Scientist: The target is a DUF4920 domain-containing protein from Bacteroidota.

Target sequence: MKKLIYLIACAFILIFHQANAQEVSYFGEKITESGAIEATKLSEKMKDKKTMEAKVTGTIVEVCKKKGCWMTVDIGNNQKMRVTFKDYAFFVPKDANGQKVVIEGVAQKEVTDVATLKHYAEDAGKSKEEIEKINKPKEELTFEAKGVIIKKK

Starting minibinder: SERRRRLREELRRLFAGFLRRAAGLTLNGKYNLFEAFVRANAELLKELLPEEYEEFMRAVEELKASGGAPPQHERALDAMDEFANAIAELIRQQ

This is the structural model for those sequences.
Amino acid sequence: MKKLIYLIACAFILIFHQANAQEVSYFGEKITESGAIEATKLSEKMKDKKTMEAKVTGTIVEVCKKKGCWMTVDIGNNQKMRVTFKDYAFFVPKDANGQKVVIEGVAQKEVTDVATLKHYAEDAGKSKEEIEKINKPKEELTFEAKGVIIKKK
Amino acid sequence: SERRRRLREELRRLFAGFLRRAAGLTLNGKYNLFEAFVRANAELLKELLPEEYEEFMRAVEELKASGGAPPQHERALDAMDEFANAIAELIRQQ
Repeated sequence: MKKLIYLIACAFILIFHQANAQEVSYFGEKITESGAIEATKLSEKMKDKKTMEAKVTGTIVEVCKKKGCWMTVDIGNNQKMRVTFKDYAFFVPKDANGQKVVIEGVAQKEVTDVATLKHYAEDAGKSKEEIEKINKPKEELTFEAKGVIIKKK
Repeated sequence: SERRRRLREELRRLFAGFLRRAAGLTLNGKYNLFEAFVRANAELLKELLPEEYEEFMRAVEELKASGGAPPQHERALDAMDEFANAIAELIRQQ
């Protein structure tokens, strides 16, 4: 009875340790997770601002396959945000797709108006049908991170 | 070689200047500044980082030929980030 109880207790301790083991990696400047807003709410938080300091949490969609010198983060509505690294000073692992991330730095919003988008399409030789489908400005979010936390699954 | 070491030191100073000017710019603004930086220093960059130079300039020409189309714009930004990272790596190696 006592030997079996010790074996069960040791198994629980081992299972608990493995279940709590989570790899957290830091890149660039050391940052913390506290105070991060969800990436899907970043555009809303920016409102009319073109640039804003921010700490953001989200999910990595893709990482640069060559050296990990940029990545994209899911911002909802089938949109991705390009994340680059301050001063090109650090990389992230190329195998980080799907992992949770915290980034801290500067968010930026770029807007391209309809007339400019149509001009680009005309110069590219797009059909009249393709050009006529362009009826909304393009808004893109980008982020320059000074620090990154990646939580490995 | 001594020549390569001198060119690397010159690139370090030039790239530090680029980074200071690029601070606070949008991604598109950084791209425009980086293209100007590469064109202004083409001989030095071709010698030190020929493959990255060629890949970036090819992406620039493809972007121009496309009239700024989104896929080519994305490729040009990728090529910029890769080239700028290669420069940063090169000048960190002493």

Colleague: All structures and binding effects here are computed, not measured.

Scientist: The first round is G67L+D81F. The binder's loop residue G67 grazes target Y120 and D123, while D81, on helix 4, rests against target W70 and forms a salt bridge with R82. What happens?

Colleague: The pair is disfavored by the calculation. L67 makes no lasting contact, F81 lies against target C69, W70, R82, T84 and Y88, and binder E74 pairs with R82. A ring may be a poor substitute for the acid, but either change could be responsible. The starting design remains the current lead.

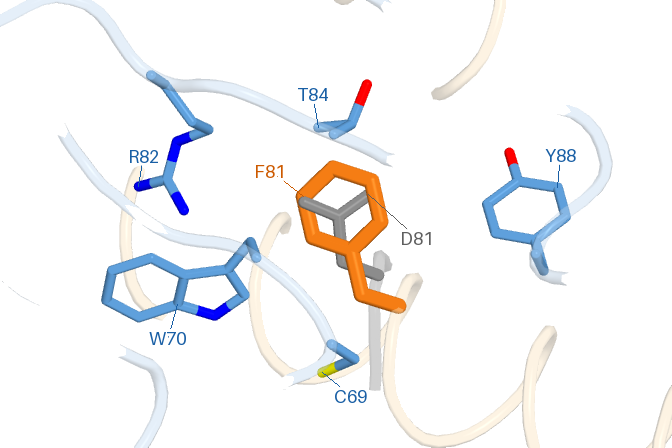
D81F, with the old side chain gray, the new one orange, and target C69, W70, R82, T84 and Y88 blue. These views use one predicted model apiece and draw its polar contacts as dashes; some don't hold up in repeat predictions, and the text doesn't count them.

Scientist: What about L25H+G67R? Both are in binder loops, where L25 hydrogen-bonds through its backbone to target Q108 and G67 skims target Y120 and D123.

Colleague: The calculation strongly disfavors it. The binder cannot be placed reliably, so no contacts explain the result or separate the changes.

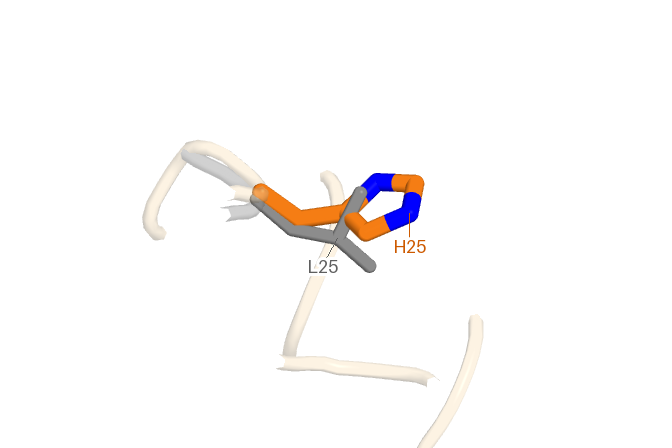
L25H overlaid on the earlier pose, with no target residue near enough to draw.

Scientist: On binder helix 4, E89 forms a salt bridge with target K67 and touches F91. How does E89R fare?

Colleague: It is heavily disfavored, with no dependable binding arrangement. Reversing the charge probably turns attraction to that lysine into repulsion.

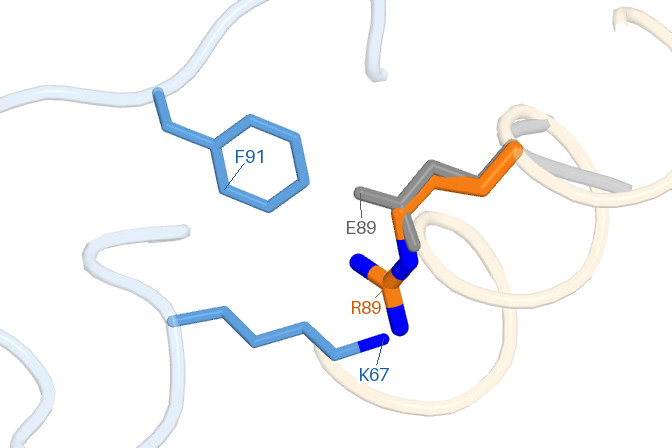
E89R overlaid on the earlier pose, beside target K67 and F91.

Scientist: And E55H? That glutamate, on binder helix 3, pairs with target K66.

Colleague: The calculation disfavors it by a wide margin and leaves the binder's position uncertain. Histidine is shorter and mostly neutral, so it presumably cannot replace the salt bridge.

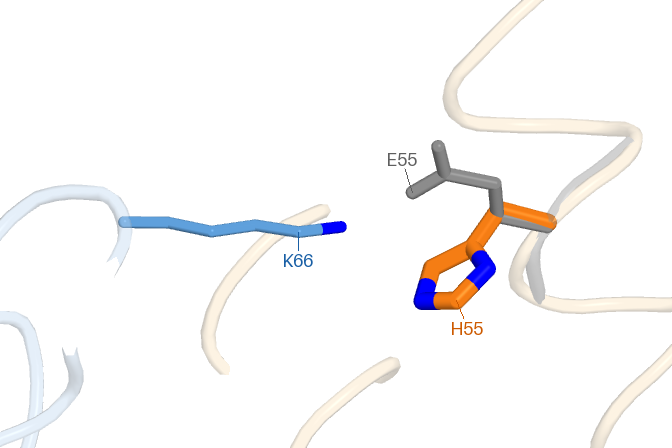
E55H overlaid on the earlier pose, beside target K66.

Scientist: What does D81I do, replacing the binder aspartate that meets target W70 and R82?

Colleague: It is strongly disfavored, and no convincing complex emerges. A branched, oily side chain may sit badly beside the arginine's charge.

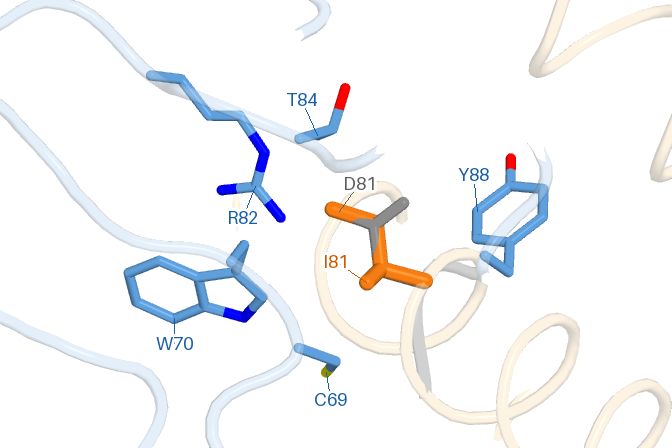
D81I overlaid on the earlier pose, with target C69, W70, R82, T84 and Y88.

Scientist: Next is N28M+A88P. On binder helix 2, N28 hydrogen-bonds to target E110 through both backbone and side chain. A88, on helix 4, lies against target Y88.

Colleague: This round is sharply disfavored, without a trustworthy placement. Methionine lacks asparagine's hydrogen-bonding amide and proline tends to break helices, so either could be the cause.

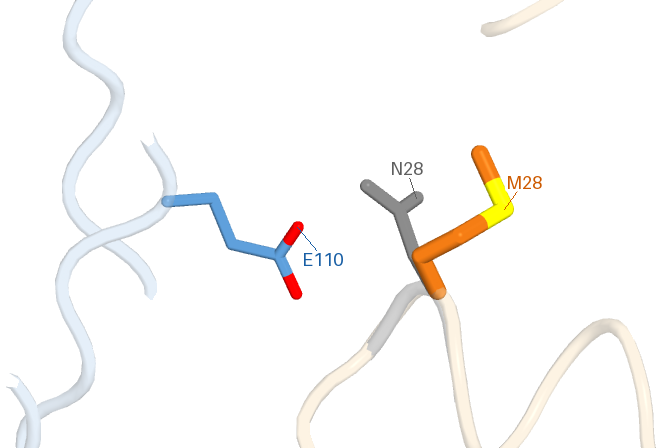
N28M overlaid on the earlier pose, beside target E110.

Scientist: Binder A84, also on helix 4, sits against target Y88. What comes of A84Q?

Colleague: The calculation greatly disfavors it and settles on no clear binding mode. Glutamine may need more room than the tyrosine leaves.

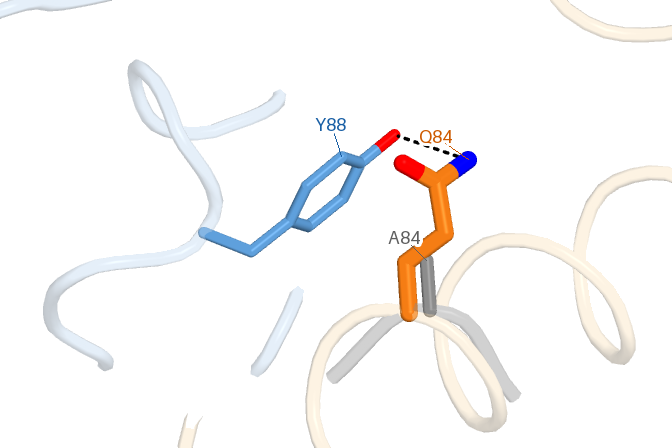
A84Q beside target Y88.

Scientist: Consider E10R+L27Q. E10, on binder helix 1, has no regular target contact, and L27, on helix 2, leans on target T142.

Colleague: This pair is favored by the calculation and becomes the current lead, so both changes carry forward. Q27 still touches target T142, hydrogen-bonds to the side chain and backbone of R82, and uses its own backbone to bond with E110. Binder G24 also gains a backbone hydrogen bond to target Q108. R10 finds no consistent partner, which suggests that the glutamine's amide matters more, although neither change is tested alone.

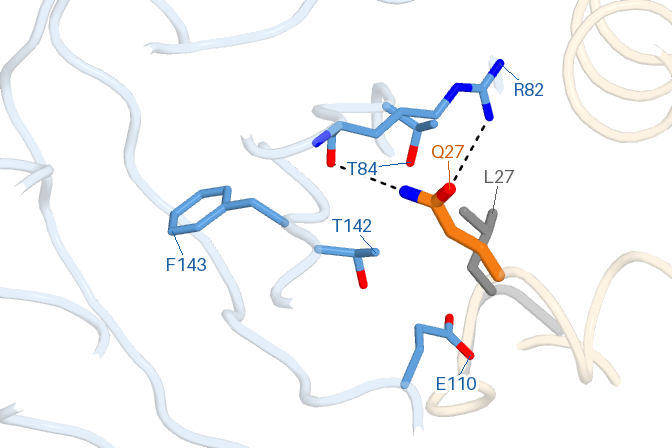
L27Q among target R82, T84, E110, T142 and F143.

Scientist: From there, how does G24S+A84V do? It alters the binder's loop glycine bonded to target Q108 and its alanine against target Y88.

Colleague: It is heavily disfavored, and the pose becomes unreliable. Serine could restrict the loop's shape, or valine could crowd the tyrosine.

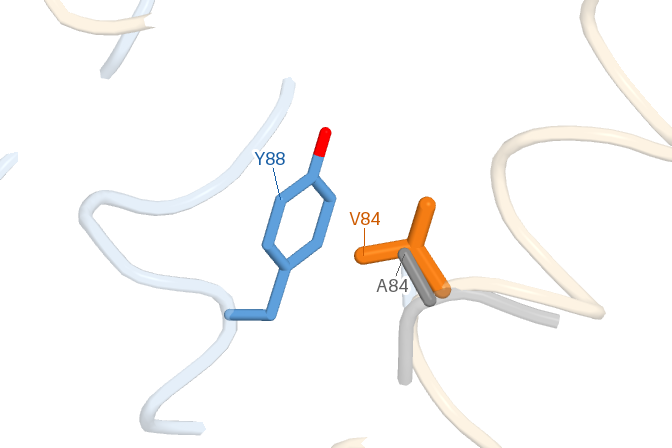
A84V beside target Y88.

Scientist: And F15W+D81S? In the current lead, F15 on helix 1 only brushes target Y88, and D81 pairs with target R82.

Colleague: The calculation is about neutral, so the current lead stays. Binder W15 and M80 settle against target Y88, S81 lightly touches target C69, W70 and T84, and binder Q27 loses a hydrogen bond to R82. Gains may offset losses, or the D81 salt bridge may be dispensable when the replacement is small and polar.

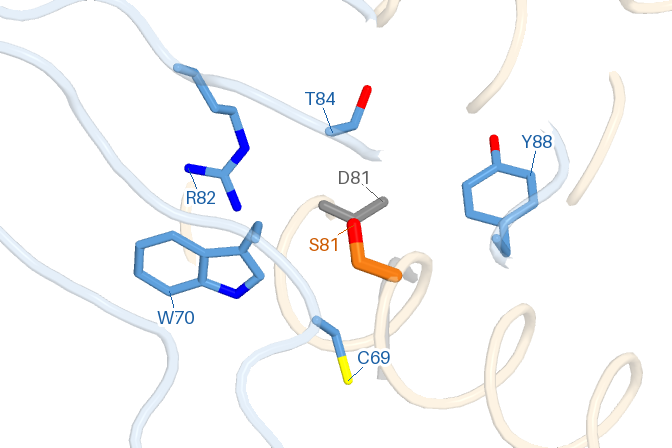
D81S among target C69, W70, R82, T84 and Y88.

Scientist: What about A84I, again at the binder alanine facing target Y88?

Colleague: That is strongly disfavored. I84 still meets the tyrosine, and binder K30 and D81 gain hydrogen bonds to it, but binder L19 loses its contact there. The bonds from binder G24 to target Q108 and from Q27 to the backbone of target R82 also disappear. Extra bulk seems to shift the interface, consistent with the glutamine and valine variants.

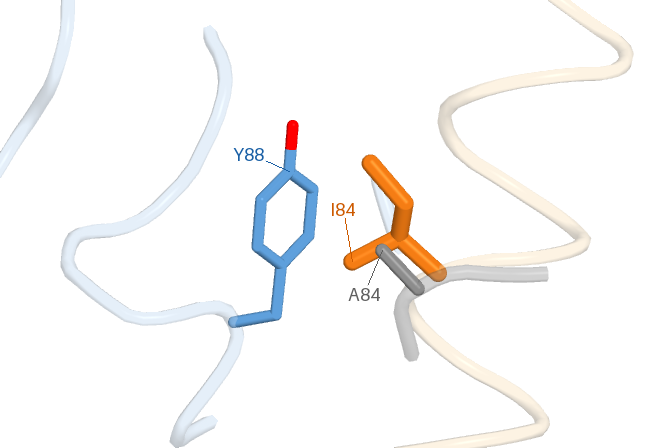
A84I beside target Y88.

Scientist: How does F15L go, given that this binder phenylalanine only grazes target Y88?

Colleague: It is disfavored by a large margin, with no reliable placement. Such a light contact does not explain that. Since the tryptophan variant holds level, a large aromatic residue may help support the binder's own fold.

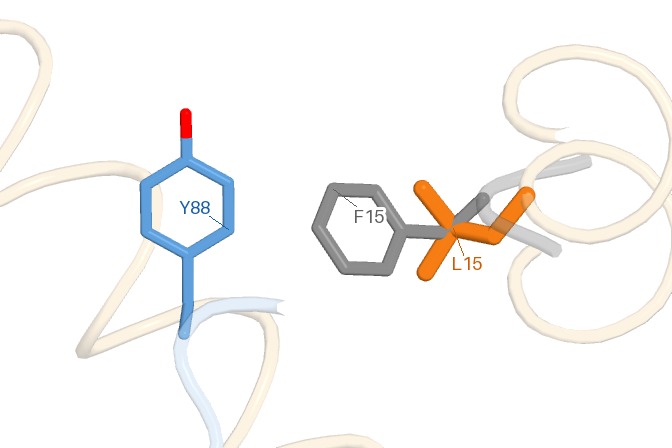
F15L overlaid on the earlier pose, beside target Y88.

Scientist: In the current lead, A88 just reaches target D87 and Y88. What does A88I bring?

Colleague: The calculation sharply disfavors it. I88 touches those residues just as lightly. Binder D81 gains contact with target Y88 and binder R92 bonds to the backbone of target A89, but the same G24 and Q27 bonds are lost as with A84I. Bulk here may likewise displace the binder.

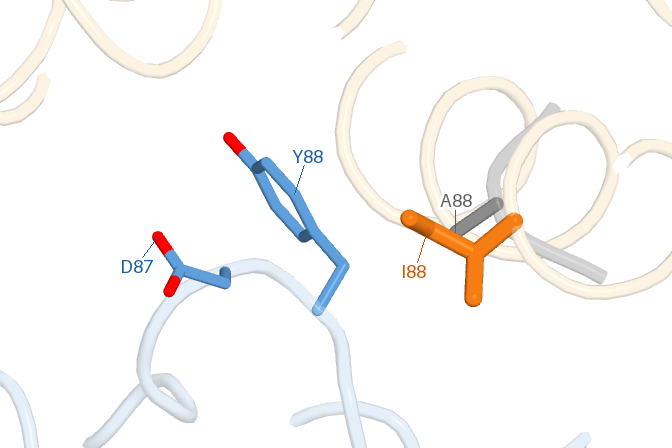
A88I beside target D87 and Y88.

Scientist: Next is E82D, on binder helix 4. The glutamate lies along target K66 and forms a salt bridge with it.

Colleague: It is greatly disfavored, and the complex is left ill-defined. The charge is unchanged, so glutamate's extra reach or greater helix propensity probably matters.

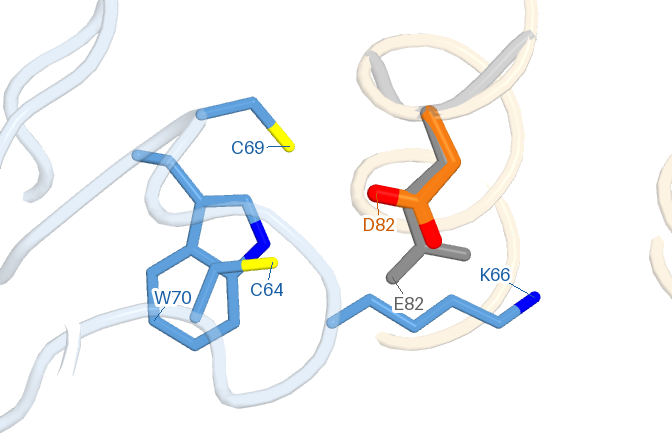
E82D overlaid on the earlier pose, with target C64, K66, C69 and W70.

Scientist: And N85H? On binder helix 4, N85 touches target C69 and F91 and hydrogen-bonds to the backbone of Y88.

Colleague: The calculation strongly favors it, making it the current lead. H85 hydrogen-bonds to the backbones of target C69 and Y88 and nestles among C69, F85, Y88 and F91. Binder E82 gains contact with target C69, and binder A88 closes onto target Y88. The imidazole probably suits this site because it offers a flat ring to aromatic neighbors and polar nitrogens to the backbone.

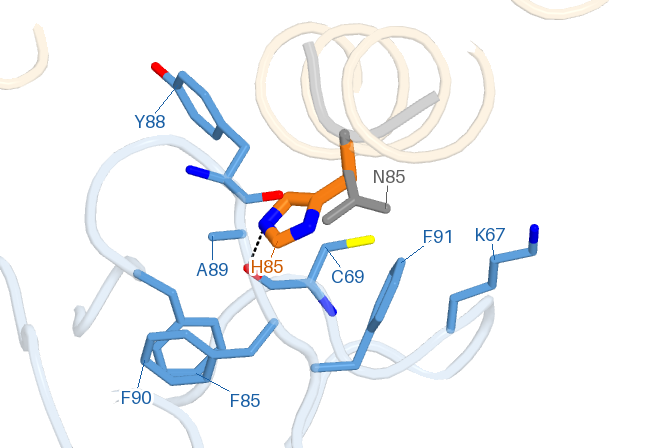
N85H among target C69, F85, Y88 and F91.

Scientist: Which design comes out best overall?

Colleague: E10R+L27Q+N85H, which the calculation strongly favors over the start and gives a confidently predicted interface.

Final sequence: SERRRRLRERLRRLFAGFLRRAAGLTQNGKYNLFEAFVRANAELLKELLPEEYEEFMRAVEELKASGGAPPQHERALDAMDEFAHAIAELIRQQ

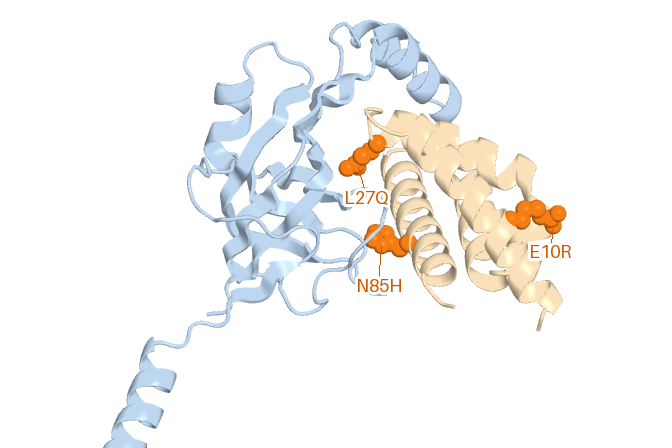
The final complex, with the target pale blue, the binder pale orange, and the side chains from E10R+L27Q+N85H as orange spheres.

Scientist: So what does this target want from a binder?

Colleague: The predictions favor side chains that both pack and hydrogen-bond: histidine at binder position 85 among the target's aromatics, and probably glutamine at 27 beside target R82. They favor preserving the hydrogen bonds from binder residues 24 to 28 to target Q108 and E110, and keeping glutamates at 55 and 82 for target K66 and at 89 for K67. Binder D78 and K30 also pair with target R82 and E144, respectively, though neither is varied.

Around target Y88, they favor alanines at binder positions 84 and 88 and an aromatic residue at 15, while 81 seems best kept small and polar. They disfavor crowding that tyrosine, putting a bulky hydrophobic residue at 81, and shortening, neutralizing or reversing the acids that face the target's lysines.